The most distinctive feature of this site is an aspartate on an exposed loop, placed so that both chains of an antibody can reach it at once. It belongs to a DUF1488 domain-containing protein from Methylobacterium, the target here, and the binder is an antibody Fv made of a VH and a VL domain. The structures described below are computed, not measured, and so are the effects on binding, any of which may turn out to be mistaken.

Target sequence: MPLERYLDGGAHILPADDSLIRFAMTNGQRVIAVEVPVPVLRQQFGGGADLAPLELFARNQAVIEAAASQAYDRTETPNDLLDLGAEDFDTRPASAKL
Starting Fv, VH then VL: VH: QVQLQHSGGGLEQPGGSLRISCAASGFTLSIYAMSWVRQAPGKGLQWVSTISGDTGSTHYADSVRGRFTVSRDTSKNMVYLQMNSLRVEDTALYYCVKLRYNRDFWGQGTLVTVSS VL: DIQMTQSPATLSVSPGETVTLSCRASQSIGDYWAWYRHKAGQAPMILVSGVSSRASGAPARFSGSGYGTEFTLTITSLQSEDFAVYYCLQLYSKPVTFGQGTKVEVK

Here is the predicted structure of the unmutated complex.
Amino acid sequence: MPLERYLDGGAHILPADDSLIRFAMTNGQRVIAVEVPVPVLRQQFGGGADLAPLELFARNQAVIEAAASQAYDRTETPNDLLDLGAEDFDTRPASAKL
Amino acid sequence: QVQLQHSGGGLEQPGGSLRISCAASGFTLSIYAMSWVRQAPGKGLQWVSTISGDTGSTHYADSVRGRFTVSRDTSKNMVYLQMNSLRVEDTALYYCVKLRYNRDFWGQGTLVTVSS
Amino acid sequence: DIQMTQSPATLSVSPGETVTLSCRASQSIGDYWAWYRHKAGQAPMILVSGVSSRASGAPARFSGSGYGTEFTLTITSLQSEDFAVYYCLQLYSKPVTFGQGTKVEVK
């Protein structure tokens, strides 16, 4: 089941780790916490050190959410937390992956 | 596989200095916050310091602020703790840790002993 | 700093028993908590967190619960490797802080 944006769980920087962004998505039945390191986003989407992490996220939100949905579909032992890494931002066309 | 390997522990005198280090493999260290956590004999776990993955900014427990410095060498995938003005109460097993909720990775720890 | 207060300090139990350990935060931390088992001579092992019920690789007999200021760790059917020290941790604000520990020992 693909993940969709969960409106009540907007993106925020973790209080105790300013290098992580946490946001929420849903499969219609469960709310999934998704976490992504800011350096991964900078590596994938650019932006200098002066670009605020949440602005970098907002500019690329649809792509990040699609990556989260694809990563969730690959999870064999699903839980309420999904950890995104650089590997989850594979830019190959979906048809080429199959 | 992710591994965190410690080195540099040992015995030192009060007022002395020691550097301990942690080599990361299986992940790029500069992406993640890295922390030092210690356990003194007969005591619980105590957070010591953190270096941020994004900015490289550093944070310290009050008991070590001004005496300890956390740093990293991203080209060698290493994190360091420079410990100056050592005190007997700094005697502990020191762990480097990648804290990520239920995806933590802990090194094996290195013993630092401070005694006269 | 946020204080994490664990109870009891020590628990004497027999293998096979079910136990519940408690942790209280000095202010609301939502779901930004975790529980660790620490066996002598080994690195601490994460068991459960507030974001998810059980960490990858943690035995199924461990479960965690709580939101806000009160959190628990439940261990069903205690095994020999479970006689150890358990810590709660808050990840809500800097500095991250551990509880003082709960020692679970054989009766």

Residues are numbered sequentially along each chain as shown, not by an antibody numbering scheme. The aspartate is the target's Asp18. In the starting model, VH Ser52 hydrogen-bonds to it and VL Lys94 forms a salt bridge with it. The loop around it runs from the target's His12 to Ser19 and mixes nonpolar residues (Leu14, Pro15, Ala16) with two acidic ones (Asp17, Asp18). To one side lies a helix carrying the target's Val38, Pro39, Val40 and Arg42, where VH Ile31 and VH Asp54 sit. To the other are strands bearing the target's Leu20, Arg22, Glu35, Leu81 and Asp83, met by CDR-H3 and by the first two VL loops. The starting Fv is the first current lead, and each variant is compared with whichever design holds that place at the time.

The first variant carries two VL mutations, Tyr32Trp in CDR-L1 and Val51Tyr in CDR-L2. It ranks far lower than the current lead, which stays unchanged. In the lead, VL Tyr32 hydrogen-bonds to the target's His12 and rests against Leu14 and Pro15, while VL Val51 touches the target's Leu81. The model doesn't settle where either new side chain goes. Both replacements are bulkier, so crowding is a plausible inference, but the pair can't be split to say which one matters more.

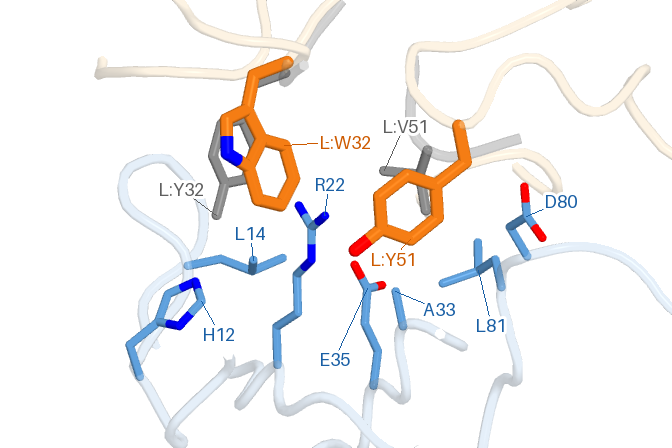
VL Tyr32Trp and Val51Tyr laid onto the earlier design's pose, with the old side chains in gray, the new ones in orange and the target's residues, including His12, Leu14 and Leu81, in blue. Throughout, dashed lines are the polar contacts of just the one model drawn; the text counts only contacts that most of the models share.

The next variant has a single mutation in CDR-L3, VL Tyr92Ile. Its predicted effect is close to neutral, and the current lead is kept. VL Tyr92 makes only light contact with the target's Pro15 and Ala16, and the isoleucine settles against Pro15. Probably one nonpolar surface has simply replaced another. The model also drops two salt bridges elsewhere, VL Asp31 with the target's Arg22 and VL Lys94 with Asp18, without a clear penalty, so neither pairing should be taken as decisive from its presence in a model alone.

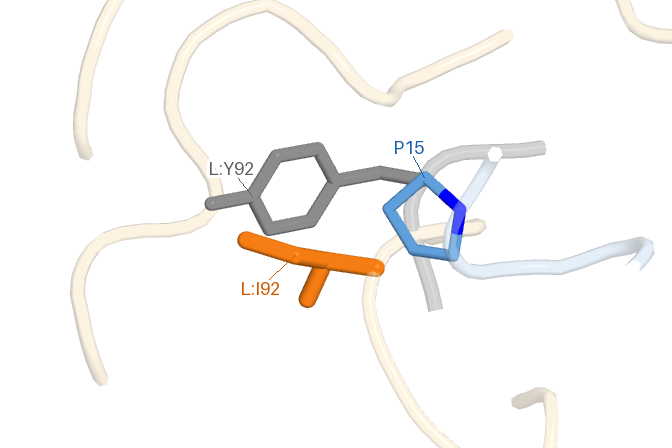
VL Tyr92Ile beside the target's Pro15.

Two VH mutations come next, Ile31Phe in CDR-H1 and Arg103Leu in CDR-H3. Together they leave the ranking about where it was, and neither is carried forward. VH Ile31 lies against the target's Pro37 and Val40; phenylalanine lies against Pro39 and Val40, still on nonpolar ground. VH Arg103 gives up a salt bridge with the target's Asp83, and the leucine finds no lasting contact in its place. Since the two changes arrive together, a gain from one could be hiding a loss from the other.

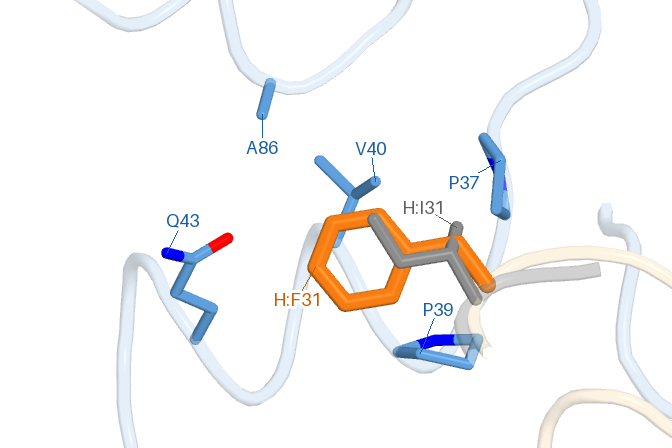
VH Ile31Phe with the target's Pro37, Pro39 and Val40.

VH Tyr32Arg changes the neighboring CDR-H1 position. Predicted binding is weaker, and the current lead stands. The tyrosine rests against the target's Pro37, whereas the arginine has no reliably modelled position. A likely reason is that a charged, flexible side chain is a poor substitute for an aromatic ring against a proline.

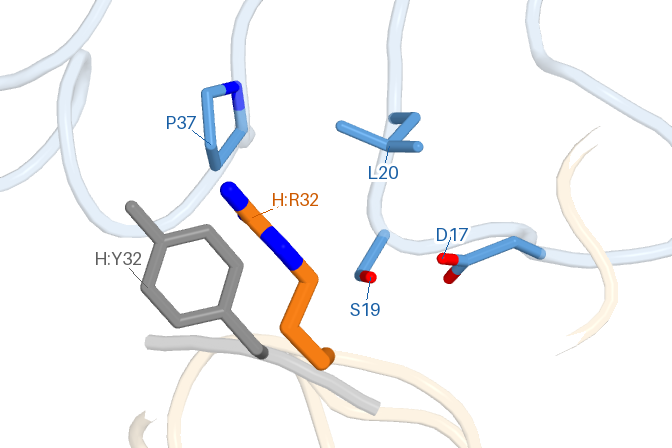
VH Tyr32Arg near the target's Asp17, Ser19, Leu20 and Pro37.

Another paired variant combines VH Arg103Tyr in CDR-H3 with VL Ser93Trp in CDR-L3. The combination is computed to be unfavorable and is set aside. VH Arg103 starts with its salt bridge to the target's Asp83, and VL Ser93 only grazes Pro15 and Ala16. Neither new side chain is placed with confidence. Tyrosine can't supply the positive charge that pairs with Asp83, but tryptophan is also a large addition at a lightly used position, and the data don't divide the blame.

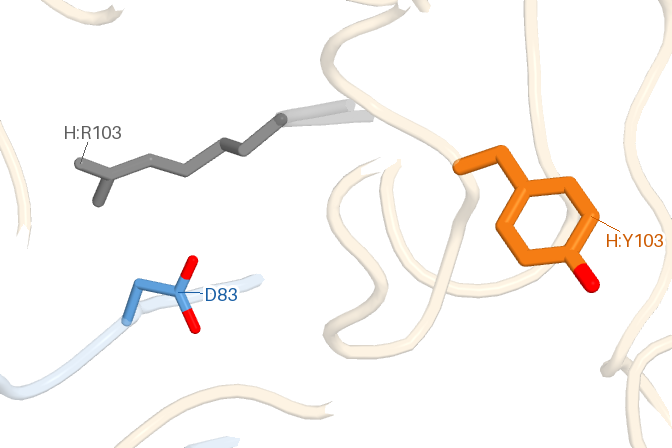
VH Arg103Tyr laid onto the earlier design's pose, with the target's Asp83.

VL Lys94Phe, also in CDR-L3, replaces a charged side chain with an aromatic one. This variant ranks higher and becomes the current lead, so Phe94 is carried forward. The lysine's salt bridge with the target's Asp18 is gone, and the phenylalanine lies against the target's Ala16 instead. The inference is that nonpolar contact with the loop is worth more here than a solvent-exposed charge pair, which fits the earlier models that lost this same salt bridge at no clear cost.

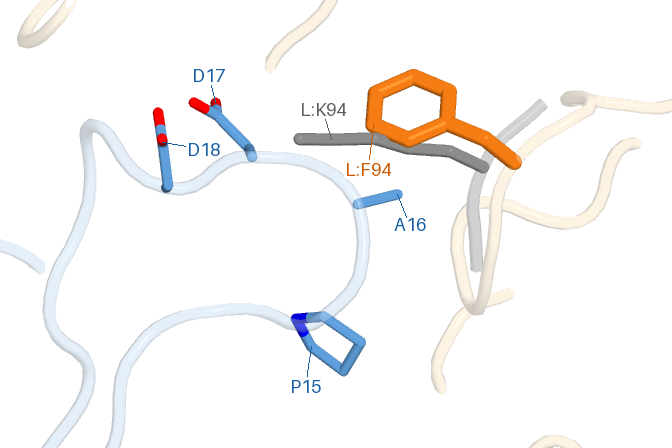
VL Lys94Phe over the target's Pro15, Ala16, Asp17 and Asp18.

On that background, one variant joins VH Asp54Glu in CDR-H2 to VL Val96Tyr in CDR-L3. The predicted effect is negative, and the lead doesn't change. VH Asp54 contacts the target's Ser19, Val38 and Pro39 and forms a salt bridge with Arg42. Glutamate keeps all of that, and its backbone adds a hydrogen bond to Ser19. VL Val96 has no lasting contact with the target, while the tyrosine reaches Ala16. On contacts alone the variant looks no poorer, so they don't explain the drop, nor do they show which mutation causes it.

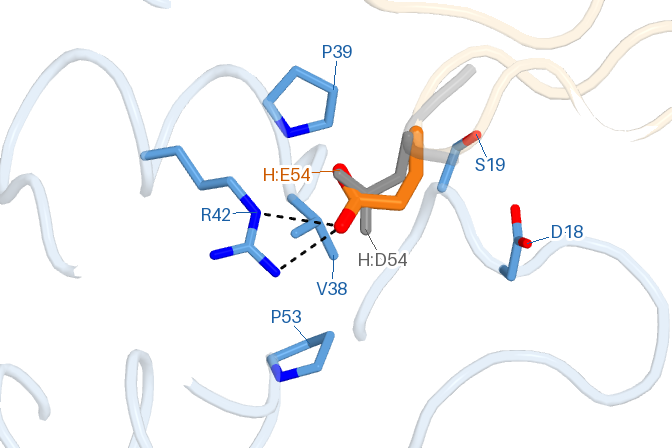
VH Asp54Glu with the target's Ser19, Val38, Pro39 and Arg42.

VH Arg100Asn in CDR-H3 and VL Leu91Glu in CDR-L3 are tested together. This variant ranks lower than the current lead, which is retained. VH Arg100 lies along the target's Leu20 and forms a salt bridge with Asp83; the asparagine makes only slight contact with Leu20 and Glu35. VL Leu91 brushes the target's Ala16, and in the variant the backbone at Glu91 hydrogen-bonds to the backbone of Ala16. Losing a positive charge beside an acidic patch is a reasonable suspect, though the added glutamate could also contribute.

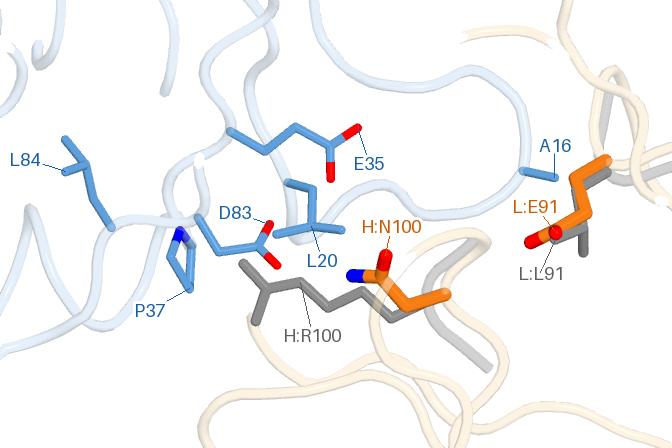
VH Arg100Asn and VL Leu91Glu, with the target's Ala16, Leu20, Glu35 and Asp83.

VH Ile31Leu returns to the CDR-H1 position that faces the helix. No clear change in predicted binding follows, and isoleucine stays in the lead. Its contacts with the target's Pro37 and Val40 become leucine contacts with Pro39 and Val40. The two side chains are equally nonpolar and similar in size, which probably accounts for the even result. Elsewhere, VH Arg100 now pairs with the target's Glu35, a sign that this arginine can change partners.

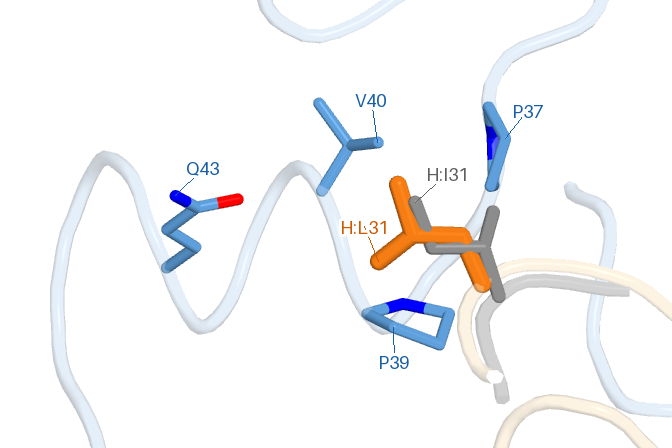
VH Ile31Leu against the target's Pro37, Pro39, Val40 and Gln43.

VL Val96Tyr now appears by itself. It is computed to be unfavorable, so valine remains. The model shows the tyrosine side chain gaining a hydrogen bond to the backbone of the target's Ala16 and lying against that residue, where valine had no lasting contact. The new contacts would suggest an improvement, and nothing in them explains the loss. The result also means that tyrosine at this position could account for the earlier drop alongside VH Asp54Glu, leaving the glutamate's own effect unknown.

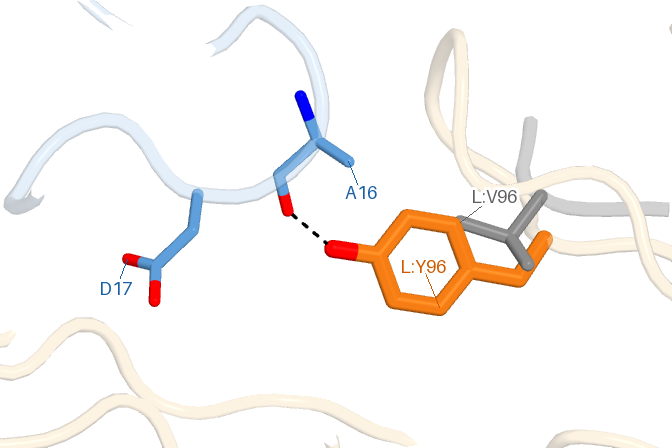
VL Val96Tyr at the target's Ala16 and Asp17.

The same tyrosine is then paired with a change on the other chain: VH Ile31Phe plus VL Val96Tyr. Predicted binding is stronger, and both mutations enter the current lead. VH Phe31 sits against the target's Pro39 and Val40, and VL Tyr96 keeps its contact and hydrogen bond with Ala16. The tyrosine alone ranks lower, so the benefit depends on the combination. The listed contacts look like those each residue makes separately, and they don't reveal why the two do better together.

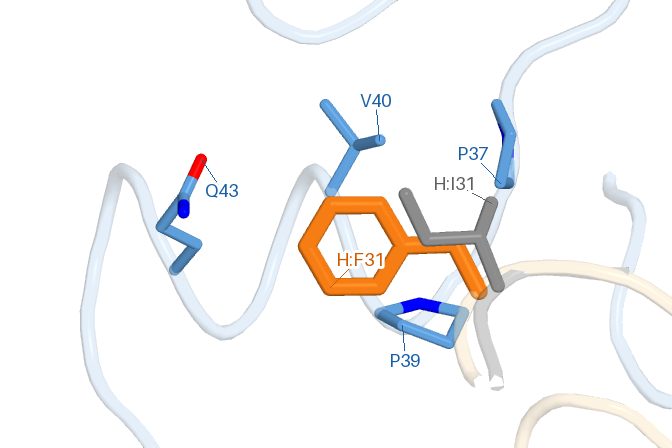
VH Ile31Phe with the target's Pro37, Pro39, Val40 and Gln43.

VH Phe31Leu tests the new phenylalanine directly, with VL Tyr96 in place. This variant ranks lower, and Phe31 is kept. Leucine touches the same target residues, Pro39 and Val40, so the contact list doesn't separate the two. One possible reason is that the larger aromatic ring covers the nonpolar helix surface better. That preference is seen only in this background, since earlier swaps among nonpolar residues here showed no clear difference.

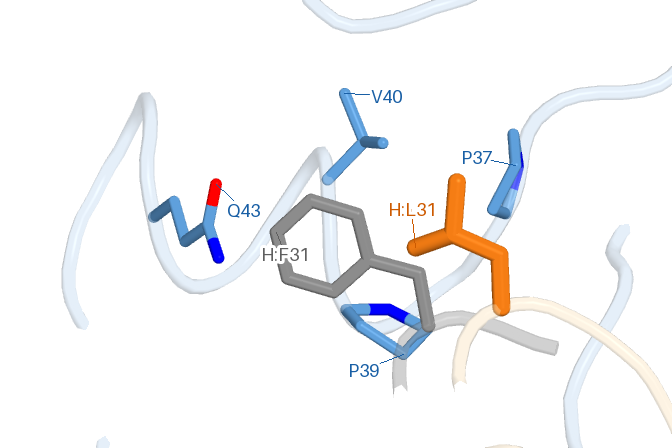
VH Phe31Leu at the target's Pro37, Pro39, Val40 and Gln43.

VH Asp54Phe puts an aromatic ring into CDR-H2. The predicted effect is strongly negative, and aspartate stays. The phenylalanine is hardly idle: it contacts the target's Asp18, Ser19, Val38, Arg42 and Pro53. What it can't do is replace the salt bridge between VH Asp54 and the target's Arg42. The likeliest reading is that the negative charge matters more here than added contact area.

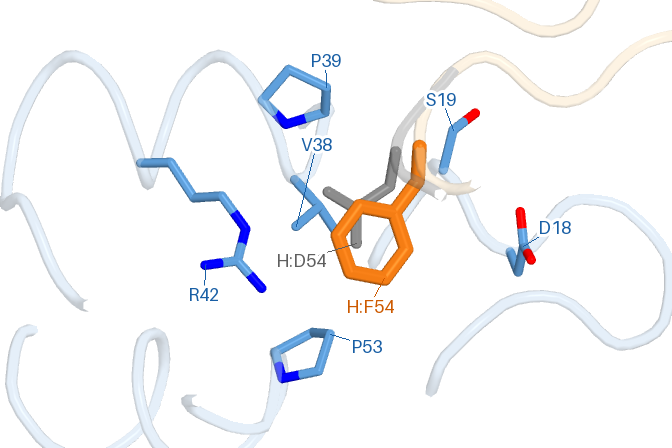
VH Asp54Phe among the target's Asp18, Ser19, Val38, Arg42 and Pro53.

VH Ala33Ser is a small change in CDR-H1, adding a hydroxyl group. The variant ranks higher, and Ser33 joins the current lead. Alanine makes only passing contact with the target's Asp17 and Ser19, while serine hydrogen-bonds to both. A small polar side chain plausibly suits this polar stretch of the loop, where alanine has nothing to offer a hydrogen-bonding partner.

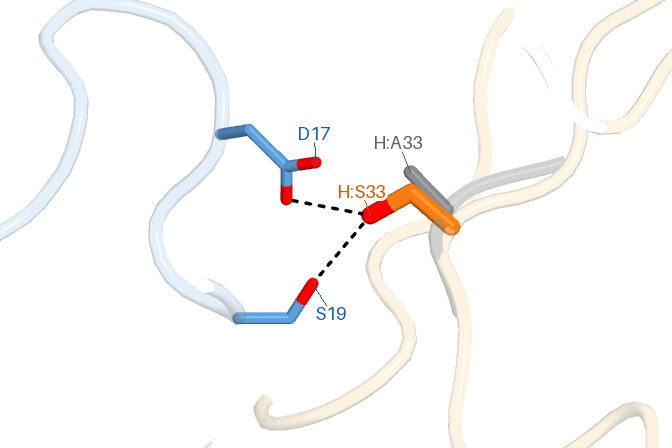
VH Ala33Ser facing the target's Asp17 and Ser19.

VH Asp54Pro revisits the CDR-H2 aspartate with a rigid, uncharged residue. Predicted binding is much weaker, and the lead is unchanged. Proline still touches the target's Ser19 and Pro39 but loses Val38 and the salt bridge with Arg42. Hydrogen bonds nearby disappear as well, from VH Ser33 to the target's Ser19 and from VH Thr55 to Asp18. Loss of the charge is again the simplest explanation, although proline's rigidity may disturb the loop too.

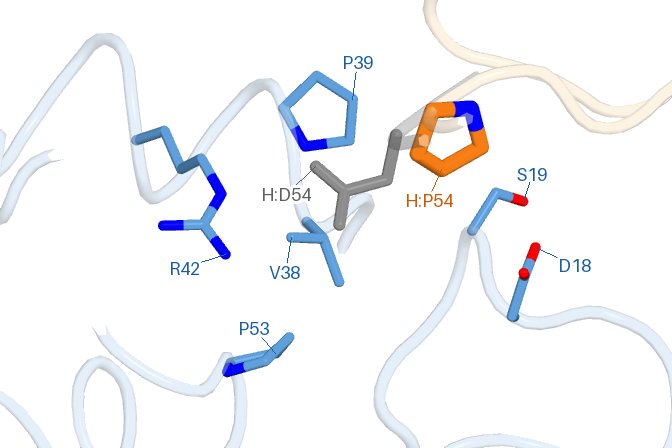
VH Asp54Pro with the target's Ser19, Val38, Pro39 and Arg42.

VL Asp31Trp alters CDR-L1. It is computed to be highly unfavorable, and aspartate is retained. VL Asp31 forms a salt bridge with the target's Arg22; the tryptophan makes no lasting contact at all. VL Tyr32 and VL Val51 also lose contacts, with the target's Arg22 and Leu81 respectively. The probable cause is the exchange of a negative charge facing an arginine for a bulky, uncharged ring.

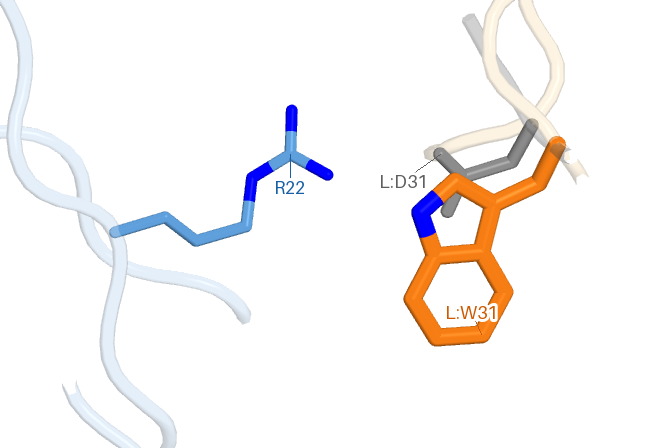
VL Asp31Trp beside the target's Arg22.

The last variant pairs VH Ser33Phe in CDR-H1 with VL Ser93Val in CDR-L3. It ranks lower, so neither mutation is kept. VH Phe33 still touches the target's Asp17 and Ser19 but loses the serine's hydrogen bonds to them, and the hydrogen bond from VH Ser52 to Asp18 goes too. VL residue 93 only skims Ala16 before and after. The contacts point toward the phenylalanine as the likelier problem, but the variant doesn't isolate it.

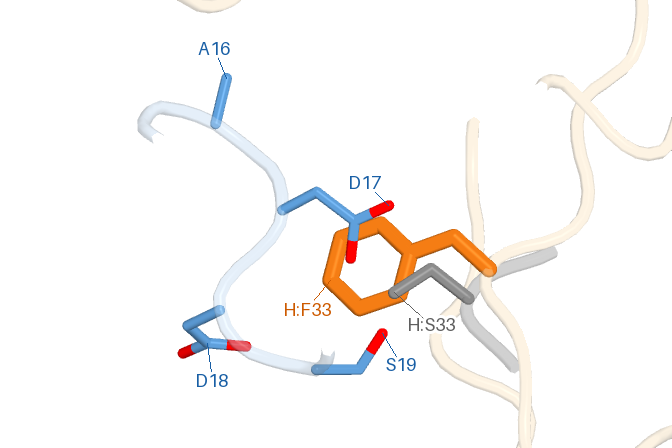
VH Ser33Phe near the target's Ala16, Asp17, Asp18 and Ser19.

The overall best design is therefore the lead carrying VH Ile31Phe and Ala33Ser with VL Lys94Phe and Val96Tyr. It ranks far higher than the starting Fv, and its interface is modelled with confidence.

Final Fv, VH then VL: VH: QVQLQHSGGGLEQPGGSLRISCAASGFTLSFYSMSWVRQAPGKGLQWVSTISGDTGSTHYADSVRGRFTVSRDTSKNMVYLQMNSLRVEDTALYYCVKLRYNRDFWGQGTLVTVSS VL: DIQMTQSPATLSVSPGETVTLSCRASQSIGDYWAWYRHKAGQAPMILVSGVSSRASGAPARFSGSGYGTEFTLTITSLQSEDFAVYYCLQLYSFPYTFGQGTKVEVK

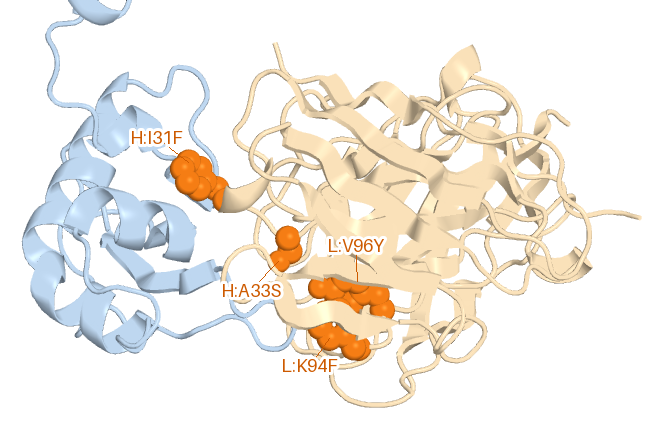
The whole final complex, with the target in pale blue, the binder in pale orange and the side chains that differ from the start as orange spheres.

What the predictions favor at this target is a division of labor. Facing the helix, VH 31 should be nonpolar, and phenylalanine is preferred once VL 96 is tyrosine. Those two are best treated as a pair, because the tyrosine alone ranks lower. VH 32 favors tyrosine against the target's Pro37 over arginine. VH 54 should remain aspartate to pair with the target's Arg42: phenylalanine and proline both rank far lower, while glutamate is unresolved because it was tried only alongside VL Tyr96.

Over the acidic loop, small and polar is the better choice at VH 33, where serine reaches the target's Asp17 and Ser19; a bulky phenylalanine there is doubtful. VL 94 favors an aromatic residue against Ala16 over a lysine aimed at Asp18, so an acidic target residue doesn't always call for a basic partner. VL 92 tolerates either tyrosine or isoleucine near Pro15.

On the strand side, VL 31 should keep its negative charge near the target's Arg22. VL Tyr32 and Val51 are best left alone, since enlarging both together is predicted to be very costly. Keeping VH Arg100 is prudent beside the target's acidic residues, though its loss was tested only together with VL Leu91Glu. VH 103 is less certain: leucine appeared in a neutral pair and tyrosine in an unfavorable one. The broad cautions are to avoid removing the aspartates that face the target's arginines, to avoid forcing bulk into tight positions, and not to assume that a new contact in a model means stronger predicted binding.